# Shaping a minibinder for an iron-sulfur hydrogenase subunit

Our target was an Fe-S-cluster-containing hydrogenase subunit from the Terrabacteria group, or possibly one domain of it. The site combined a valine-rich helix with neighboring loops that offered nonpolar side chains and exposed backbone.

Target sequence: MTQYGMLIDTKRCVACGTCVVGCKVENNLPKDMWYNRVVNVGGENPDSPSGTYAARDLAMGAYTMACQHCSNPACVEVCPTGASWKDTETGLVLINSDDCIGCGACLNACPYDVRRLQEGEPVSYTGFDMGGQGAPVHKANVMEKCTFCAHRVVDGELPFCVTVCPARARIFGDLEDPESEISKKLAEREYEQLLTEAGTEPNVYLLK

Starting binder, 74 residues: GYERFRRYLRRRYRLSEDDAYILQALYKYGLYYRRYGFRSYREAFRRLRRFAAAALAASGKFDLFLRFFRRFIQ

The two are predicted to dock like this:
């Protein structure tokens, strides 16, 4: 019925990292935990806290990498406890932290390398909660990733990375609604998706 | 680009990778906020500034946050 997705305009993105830090603030991410990372086309990405170098050639521009909230998620398929699951009402891929045993199967199965195990007790930057209302609670030895800010989306709000982007490079919406802004943009603009050959059917689009 | 600026911050101010990235994001967002002035940026800028201030204070570097903000953003 609904499949939320995200669009990143690579011509507008300036690789500033505001969305990466904003995600850390909104989701109250512990020290050394990051859901999102900047990828520079044709350049090195050596200092990104999430640290994946993009090997793609010069498609031009920049983007960020986080969970693709796939329609055919390999991470859900391999999860032994069902902790990793796809919400059929929203299309979000989510992790039930109470059911996660920290085995790493999903991390190994994800072609985008966007999952991170919270190793040990979470260490707060500040000793107090900087997150938005309903932000994730972090605990030791649980797998984590971008949730498309599920806690905001269920209240009709946009993911924080969308709202904080100074270049207005991000559009979020229901890909199943042909009248949504995201669907209209995809009908108008050339785009690509990453690693489609892996067959997971990603729901993040890069505008060219 | 931004990679070079992060390396400069790390070297010049002896910052952890995380602190340098946080400070860079605050700097870049502040430049956009000043240049374009859109009301929609104000809430995000406040949250980023508060976080950066708190994170650097916890690292014993609040004076650096103030100098950086004054020199590069204000």

The binder's second and third helices lay across the target helix bearing Val21 and Val25, while its first helix reached the target loop around Cys16. None of these binders was ever made or assayed, so every structure and binding effect is a prediction.

## 1. Position 21

We begin with tyrosine 21 to leucine, which came out far ahead of the start in the prediction and became the incumbent, the design to beat. The tyrosine had lain against target Gly17, Val20, Val21 and Pro49, whereas leucine kept only Pro49. Lost contacts hardly explain a gain, but perhaps a smaller nonpolar side chain let the helices settle together more comfortably.

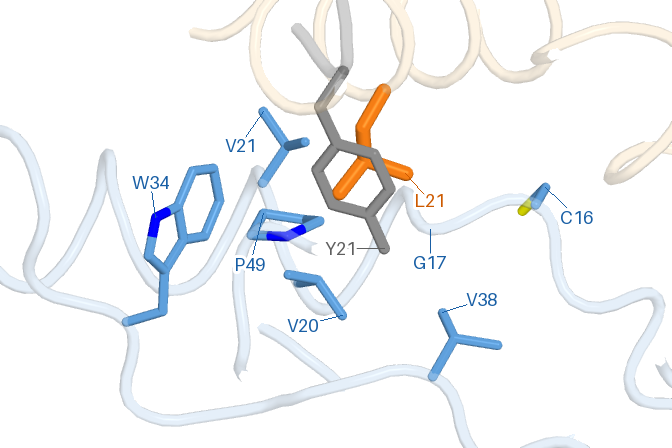
Tyrosine 21 to leucine near target Val20, Val21 and Pro49, with the old side chain gray, the new one orange and target residues blue. The close-ups each come from a single predicted structure, whose polar contacts are dashed; the text counts only contacts that most of the models share.

## 2. Positions 3, 18, 21 and 24

This variant combined glutamate 3 to tyrosine, aspartate 18 to serine, leucine 21 to arginine and glutamine 24 to serine. It fell far behind in the prediction. The binder lost hydrogen bonds to target Asn40 and the Cys16 backbone, and its new arginine lay against target Trp34. A charge in those largely nonpolar surroundings may have been costly, although we cannot single it out.

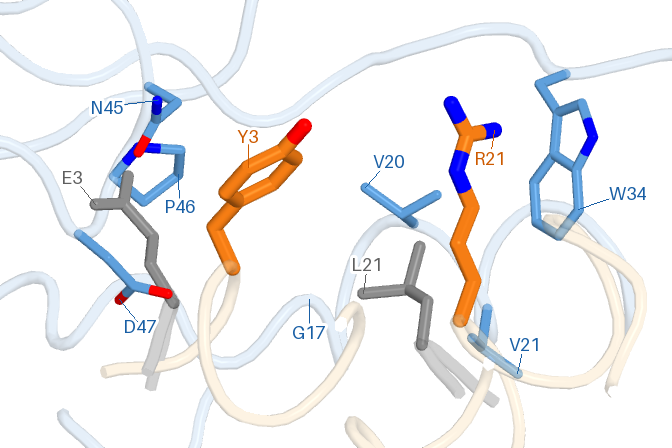
Glutamate 3 to tyrosine and leucine 21 to arginine, with target Trp34, Asn45, Pro46 and Asp47.

## 3. Positions 17, 24, 47 and 51

Next came glutamate 17 to tyrosine, glutamine 24 to tryptophan, arginine 47 to serine and phenylalanine 51 to valine. The prediction put them far behind, with no reliable placement for the binder. In the incumbent, Arg47 formed a salt bridge with target Glu26, and Phe51 nestled among target Val21, Lys24, Val25, Tyr125 and Met130. Shortening both plausibly removed an anchor, though the other replacements may have contributed.

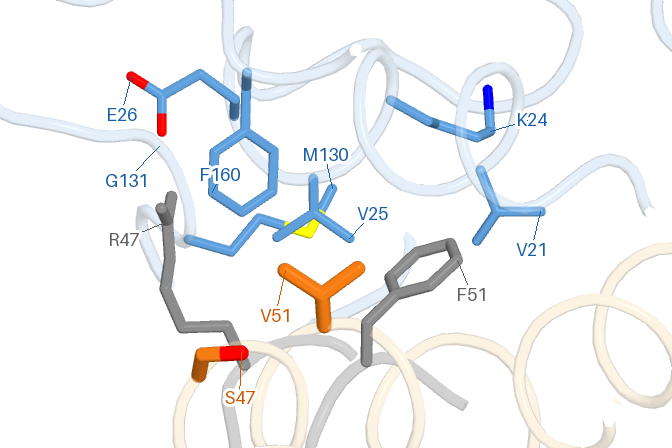
Phenylalanine 51 to valine and arginine 47 to serine, laid onto the earlier pose, with target Val25, Glu26 and Met130.

## 4. Position 29

Tyrosine 29 to isoleucine came out far ahead in the prediction and was carried forward. From the second helix, tyrosine had reached target Thr18, Val164 and Pro166; isoleucine touched only Thr18. Meanwhile, binder Lys28 gained contact with target Pro166, and binder Asp18 hydrogen-bonded to target Ser50. My reading is that a compact, branched side chain fitted this space better than a long ring.

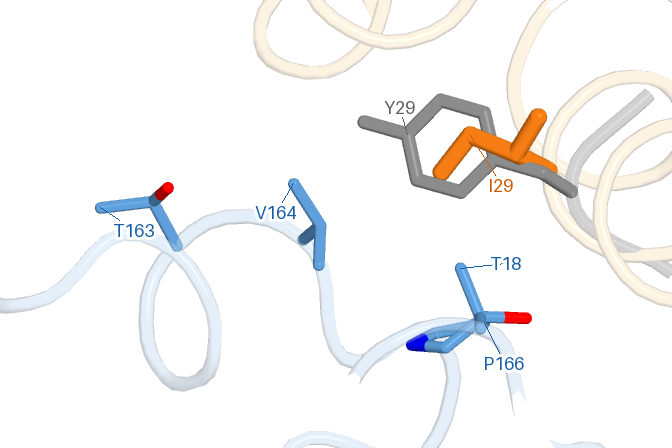
Tyrosine 29 to isoleucine beside target Thr18, Val164 and Pro166.

## 5. Positions 2, 22, 28 and 44

Now take tyrosine 2 to methionine, isoleucine 22 to histidine, lysine 28 to threonine and alanine 44 to glutamate. Together they finished about level in the prediction, so the incumbent stayed. Each new side chain kept its predecessor's partners, and binder Glu44 also reached target Phe160. That suggests tolerant positions, although gains and losses could have cancelled.

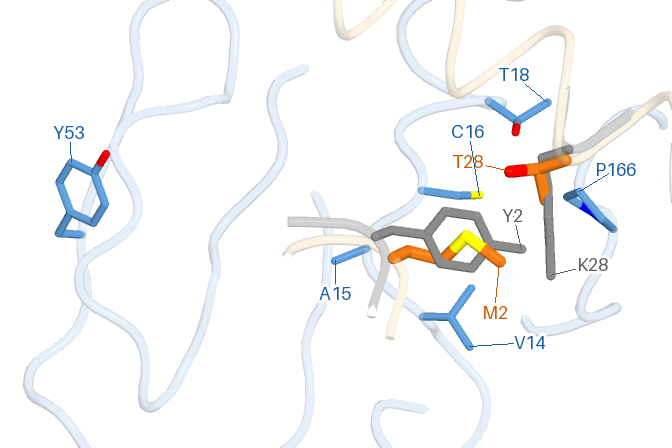
Lysine 28 to threonine and tyrosine 2 to methionine, with target Val14, Cys16 and Pro166.

## 6. Position 25

Alanine 25 to isoleucine landed far behind in the prediction. The alanine's methyl group had sat against target Thr18 and Val21. Isoleucine met target Gly17 and Val21, with the whole binder in a different pose. The likely lesson is that the helices approached too closely here to accept extra bulk, even nonpolar bulk.

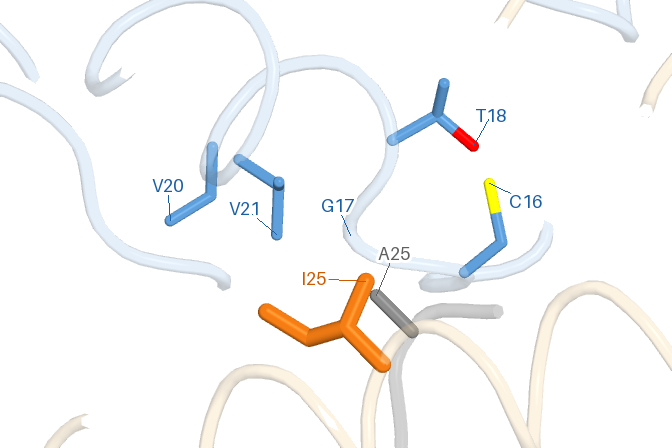
Alanine 25 to isoleucine near target Gly17, Thr18 and Val21, with the old binder laid onto the new pose.

## 7. Position 41

With tyrosine 41 to methionine, the prediction scarcely moved, and the incumbent remained. This third-helix tyrosine had touched target Val164 and Pro166 and hydrogen-bonded to target Arg168 and the Cys165 backbone. Methionine retained only the Val164 contact, so those hydrogen bonds apparently brought little net benefit.

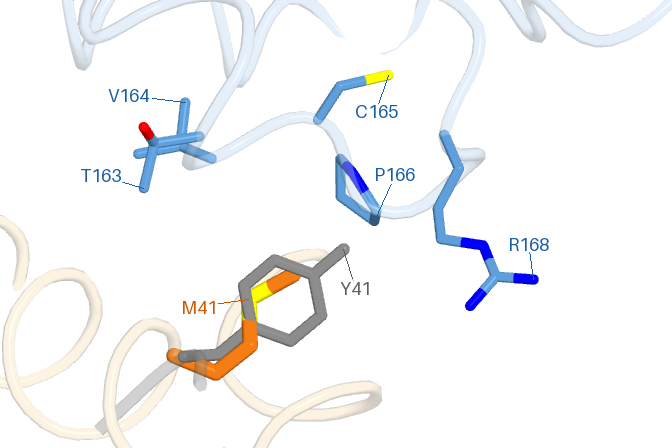
Tyrosine 41 to methionine beside target Val164, Cys165, Pro166 and Arg168.

## 8. Positions 28 and 41

Lysine 28 to alanine, paired with tyrosine 41 to leucine, came out ahead in the prediction and gave us a new incumbent. Alanine stayed on target Cys16 but let go of Pro166, while leucine held target Val164 without the tyrosine's hydrogen bonds. The contacts do not account for this gain, and neither replacement was tried alone.

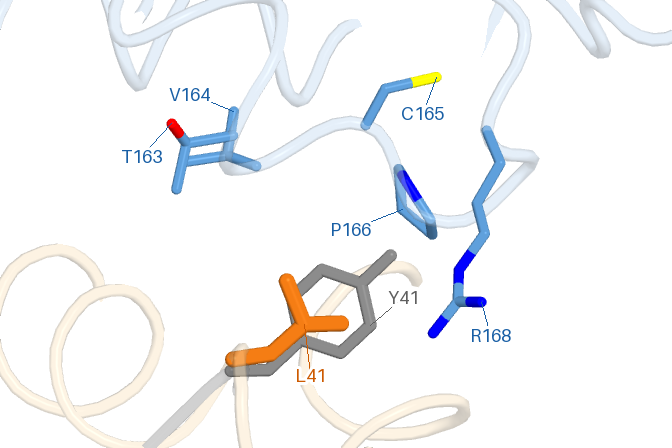
Tyrosine 41 to leucine, with target Val164, Pro166 and Arg168.

## 9. Position 29

Isoleucine 29 to valine roughly tied with the incumbent in the prediction and was not kept. Both side chains rested on target Thr18. Both also branch close to the backbone, so isoleucine's extra carbon seems to have mattered little.

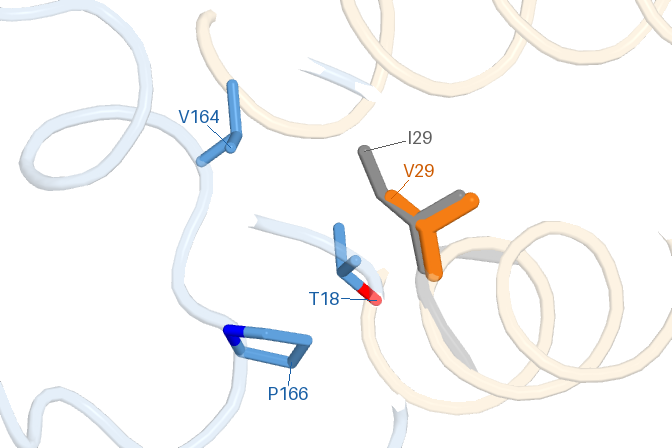
Isoleucine 29 to valine near target Thr18, Val164 and Pro166.

## 10. Position 3

In the first helix, glutamate 3 to isoleucine made little predicted difference, and glutamate stayed. Its hydrogen bond to target Asn40 gave way to glancing contact with target Ala15 and Asn40. Water competes for exposed hydrogen bonds, which may be why this one was dispensable.

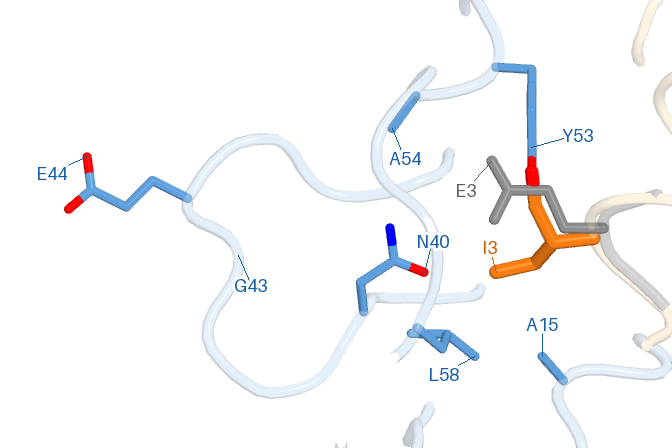
Glutamate 3 to isoleucine beside target Ala15 and Asn40.

## 11. Positions 25 and 51

Alanine 25 to leucine arrived with phenylalanine 51 to tyrosine. The pair came out far behind in the prediction, and no dependable binding arrangement emerged. Leucine may have crowded target Thr18 and Val21, as isoleucine seemed to do. Tyrosine also added a hydroxyl to a ring surrounded by target Val21, Val25, Tyr125 and Met130. Either could have done the damage.

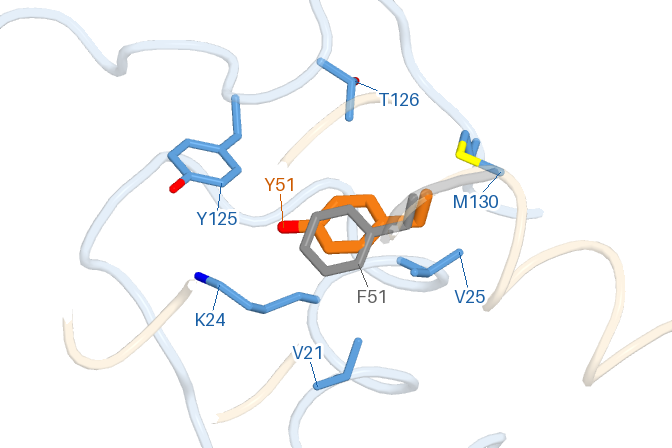
Phenylalanine 51 to tyrosine among target Val21, Val25, Tyr125 and Met130.

## 12. Positions 38 and 41

Phenylalanine 38 to leucine and leucine 41 to phenylalanine ran about even in the prediction, leaving the incumbent in place. Binder residue 38, in a loop, lost its hold on target Arg168, while the new ring at 41 spread from target Val164 to Cys165, Pro166 and Arg168. One change may have offset the other, or neither mattered much.

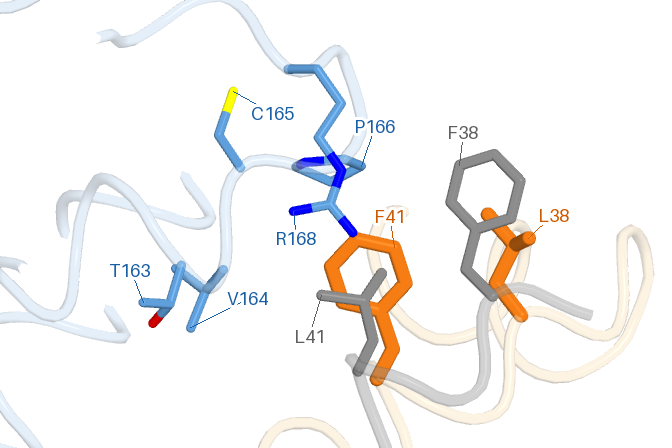
Leucine 41 to phenylalanine and phenylalanine 38 to leucine, with target Val164, Pro166 and Arg168.

## 13. Position 54

Alanine 54 to leucine ended far behind in the prediction. Alanine had fitted against target Thr126 and Phe128. Leucine instead met target Lys24, Val25, Tyr125 and Met130, the patch used by binder Phe51. The pose shifted, and binder Arg47 lost its salt bridge to target Glu26 and its hydrogen bond to the Met130 backbone. The larger side chain probably pushed the third helix out of register.

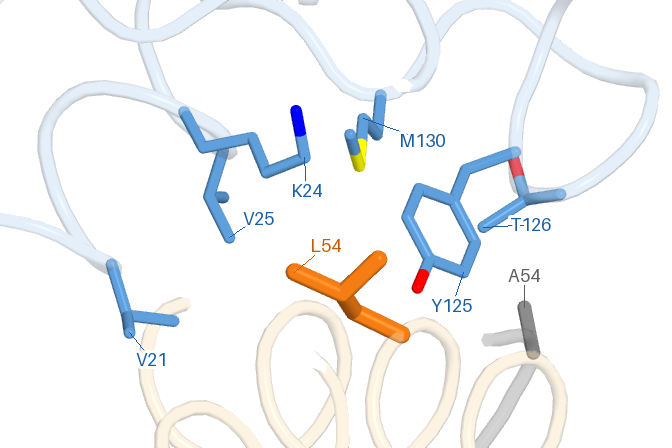
Alanine 54 to leucine near target Lys24, Val25, Tyr125 and Met130, with the old binder laid onto the new pose.

## 14. Positions 6, 18, 44 and 51

Here we had arginine 6 to tyrosine, aspartate 18 to threonine, alanine 44 to leucine and phenylalanine 51 to isoleucine. This variant trailed far behind in the prediction and could not be placed with any certainty. Binder Asp18 had touched target Trp34, and binder Ala44 had touched target Val164. I suspect the loss of the binder's broadly packed Phe51 ring, but that position was never changed alone.

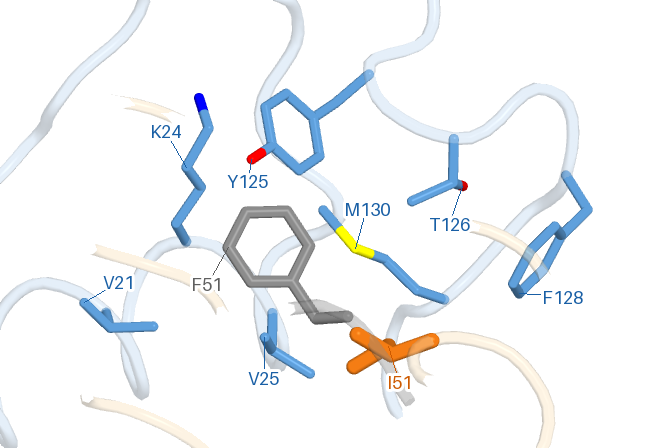
Phenylalanine 51 to isoleucine among target Val21, Val25, Tyr125 and Met130.

## 15. Positions 24, 32, 41 and 69

Consider glutamine 24 to threonine, tyrosine 32 to alanine, leucine 41 to tyrosine and phenylalanine 69 to tyrosine. They came out ahead in the prediction, and all entered the incumbent. Threonine stayed against target Cys16 without glutamine's backbone hydrogen bonds, while binder Arg6 picked up one to target Ala15. Alanine still touched target Pro166, the restored Tyr41 bonded to the target's Cys165 backbone, and binder Tyr69 made no lasting contact. Smaller side chains on the second helix may have eased the fit, but the credit belongs to the set.

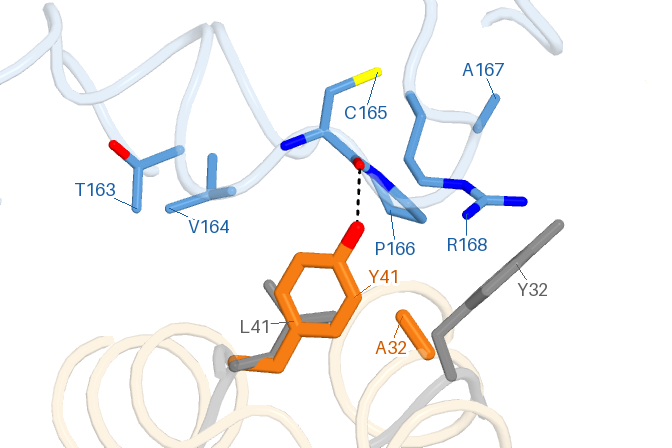
Leucine 41 to tyrosine and tyrosine 32 to alanine, with target Val164, Cys165 and Pro166.

## 16. Position 3

Glutamate 3 to arginine came out about level in the prediction and was set aside. Arginine gave up the hydrogen bond to target Asn40 and merely brushed target Ala15, Asn40 and Val41. Negative, nonpolar and positive side chains had now fared alike, suggesting that the target asked little of this position.

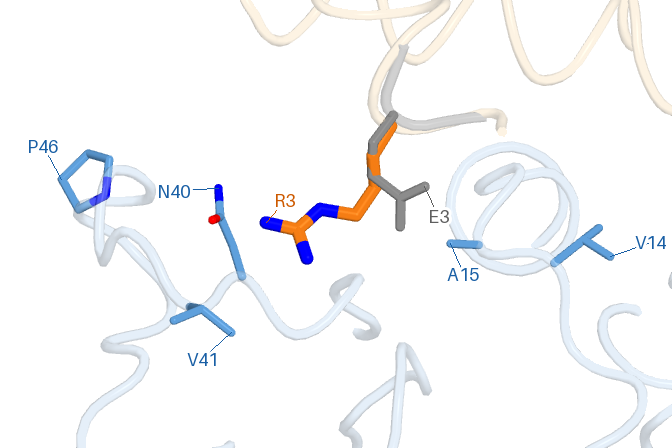
Glutamate 3 to arginine near target Ala15, Asn40 and Val41.

## 17. Positions 7 and 48

Arginine 7 to methionine with leucine 48 to valine left the prediction essentially unchanged, and the incumbent stood. Arginine had only grazed target Ser48, and methionine found no regular partner. Valine, like leucine, lay against target Val21, so the shorter side chain apparently sufficed.

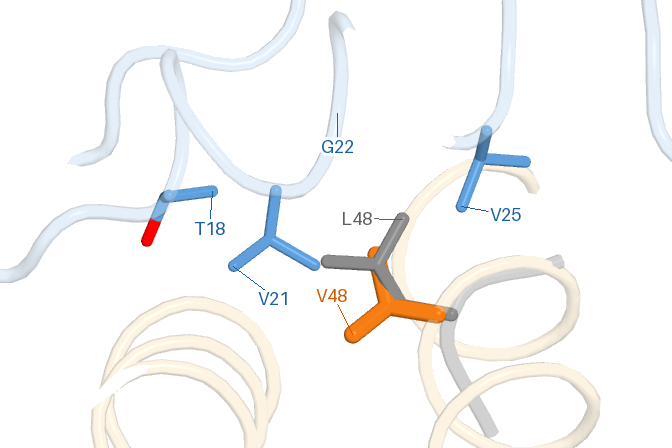
Leucine 48 to valine beside target Val21 and Val25.

## The resulting design and its lessons

The best design overall was variant 15, far ahead of the start in the prediction and with a confidently modelled interface. It differed from the start by carrying Leu21, Thr24, Ala28, Ile29, Ala32 and Tyr69.

Final sequence: GYERFRRYLRRRYRLSEDDALILTALYAIGLAYRRYGFRSYREAFRRLRRFAAAALAASGKFDLFLRFYRRFIQ

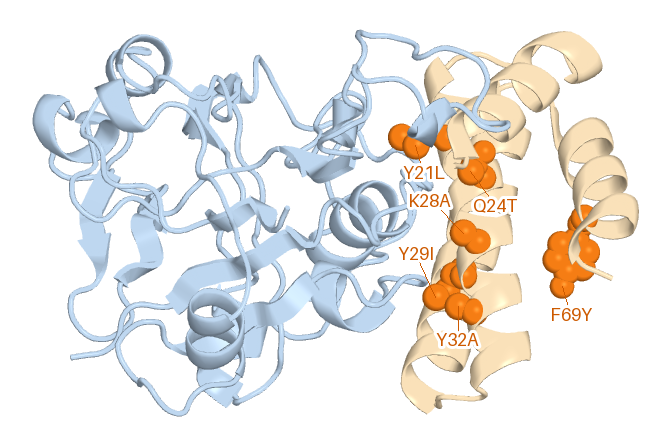
The whole final complex, with the target pale blue, the binder pale orange and side chains that differ from the start as orange spheres.

So what did this target want? Along the binder's second helix, the predictions favored moderate nonpolar side chains over tyrosine: leucine at 21, finally resting on target Val21 and Trp34, and isoleucine or valine at 29, against target Thr18. Small residues at binder positions 24, 28 and 32 were favored too, though only in combinations.

On the third helix, they favored keeping Phe51 in the patch formed by target Val21, Val25, Tyr125 and Met130, and Arg47 beside target Glu26, again on evidence from combined replacements. Binder position 41 accepted several sizeable hydrophobic or aromatic side chains against target Val164, and position 3 seemed indifferent to charge.

Variants that put a charge at binder position 21 or replaced Phe51 fared badly, so both moves deserve caution. The clearest thing to avoid was extra bulk at binder positions 25 and 54. At those close approaches, one to target Thr18 and Val21 and the other to target Thr126 and Phe128, the predictions favored alanine.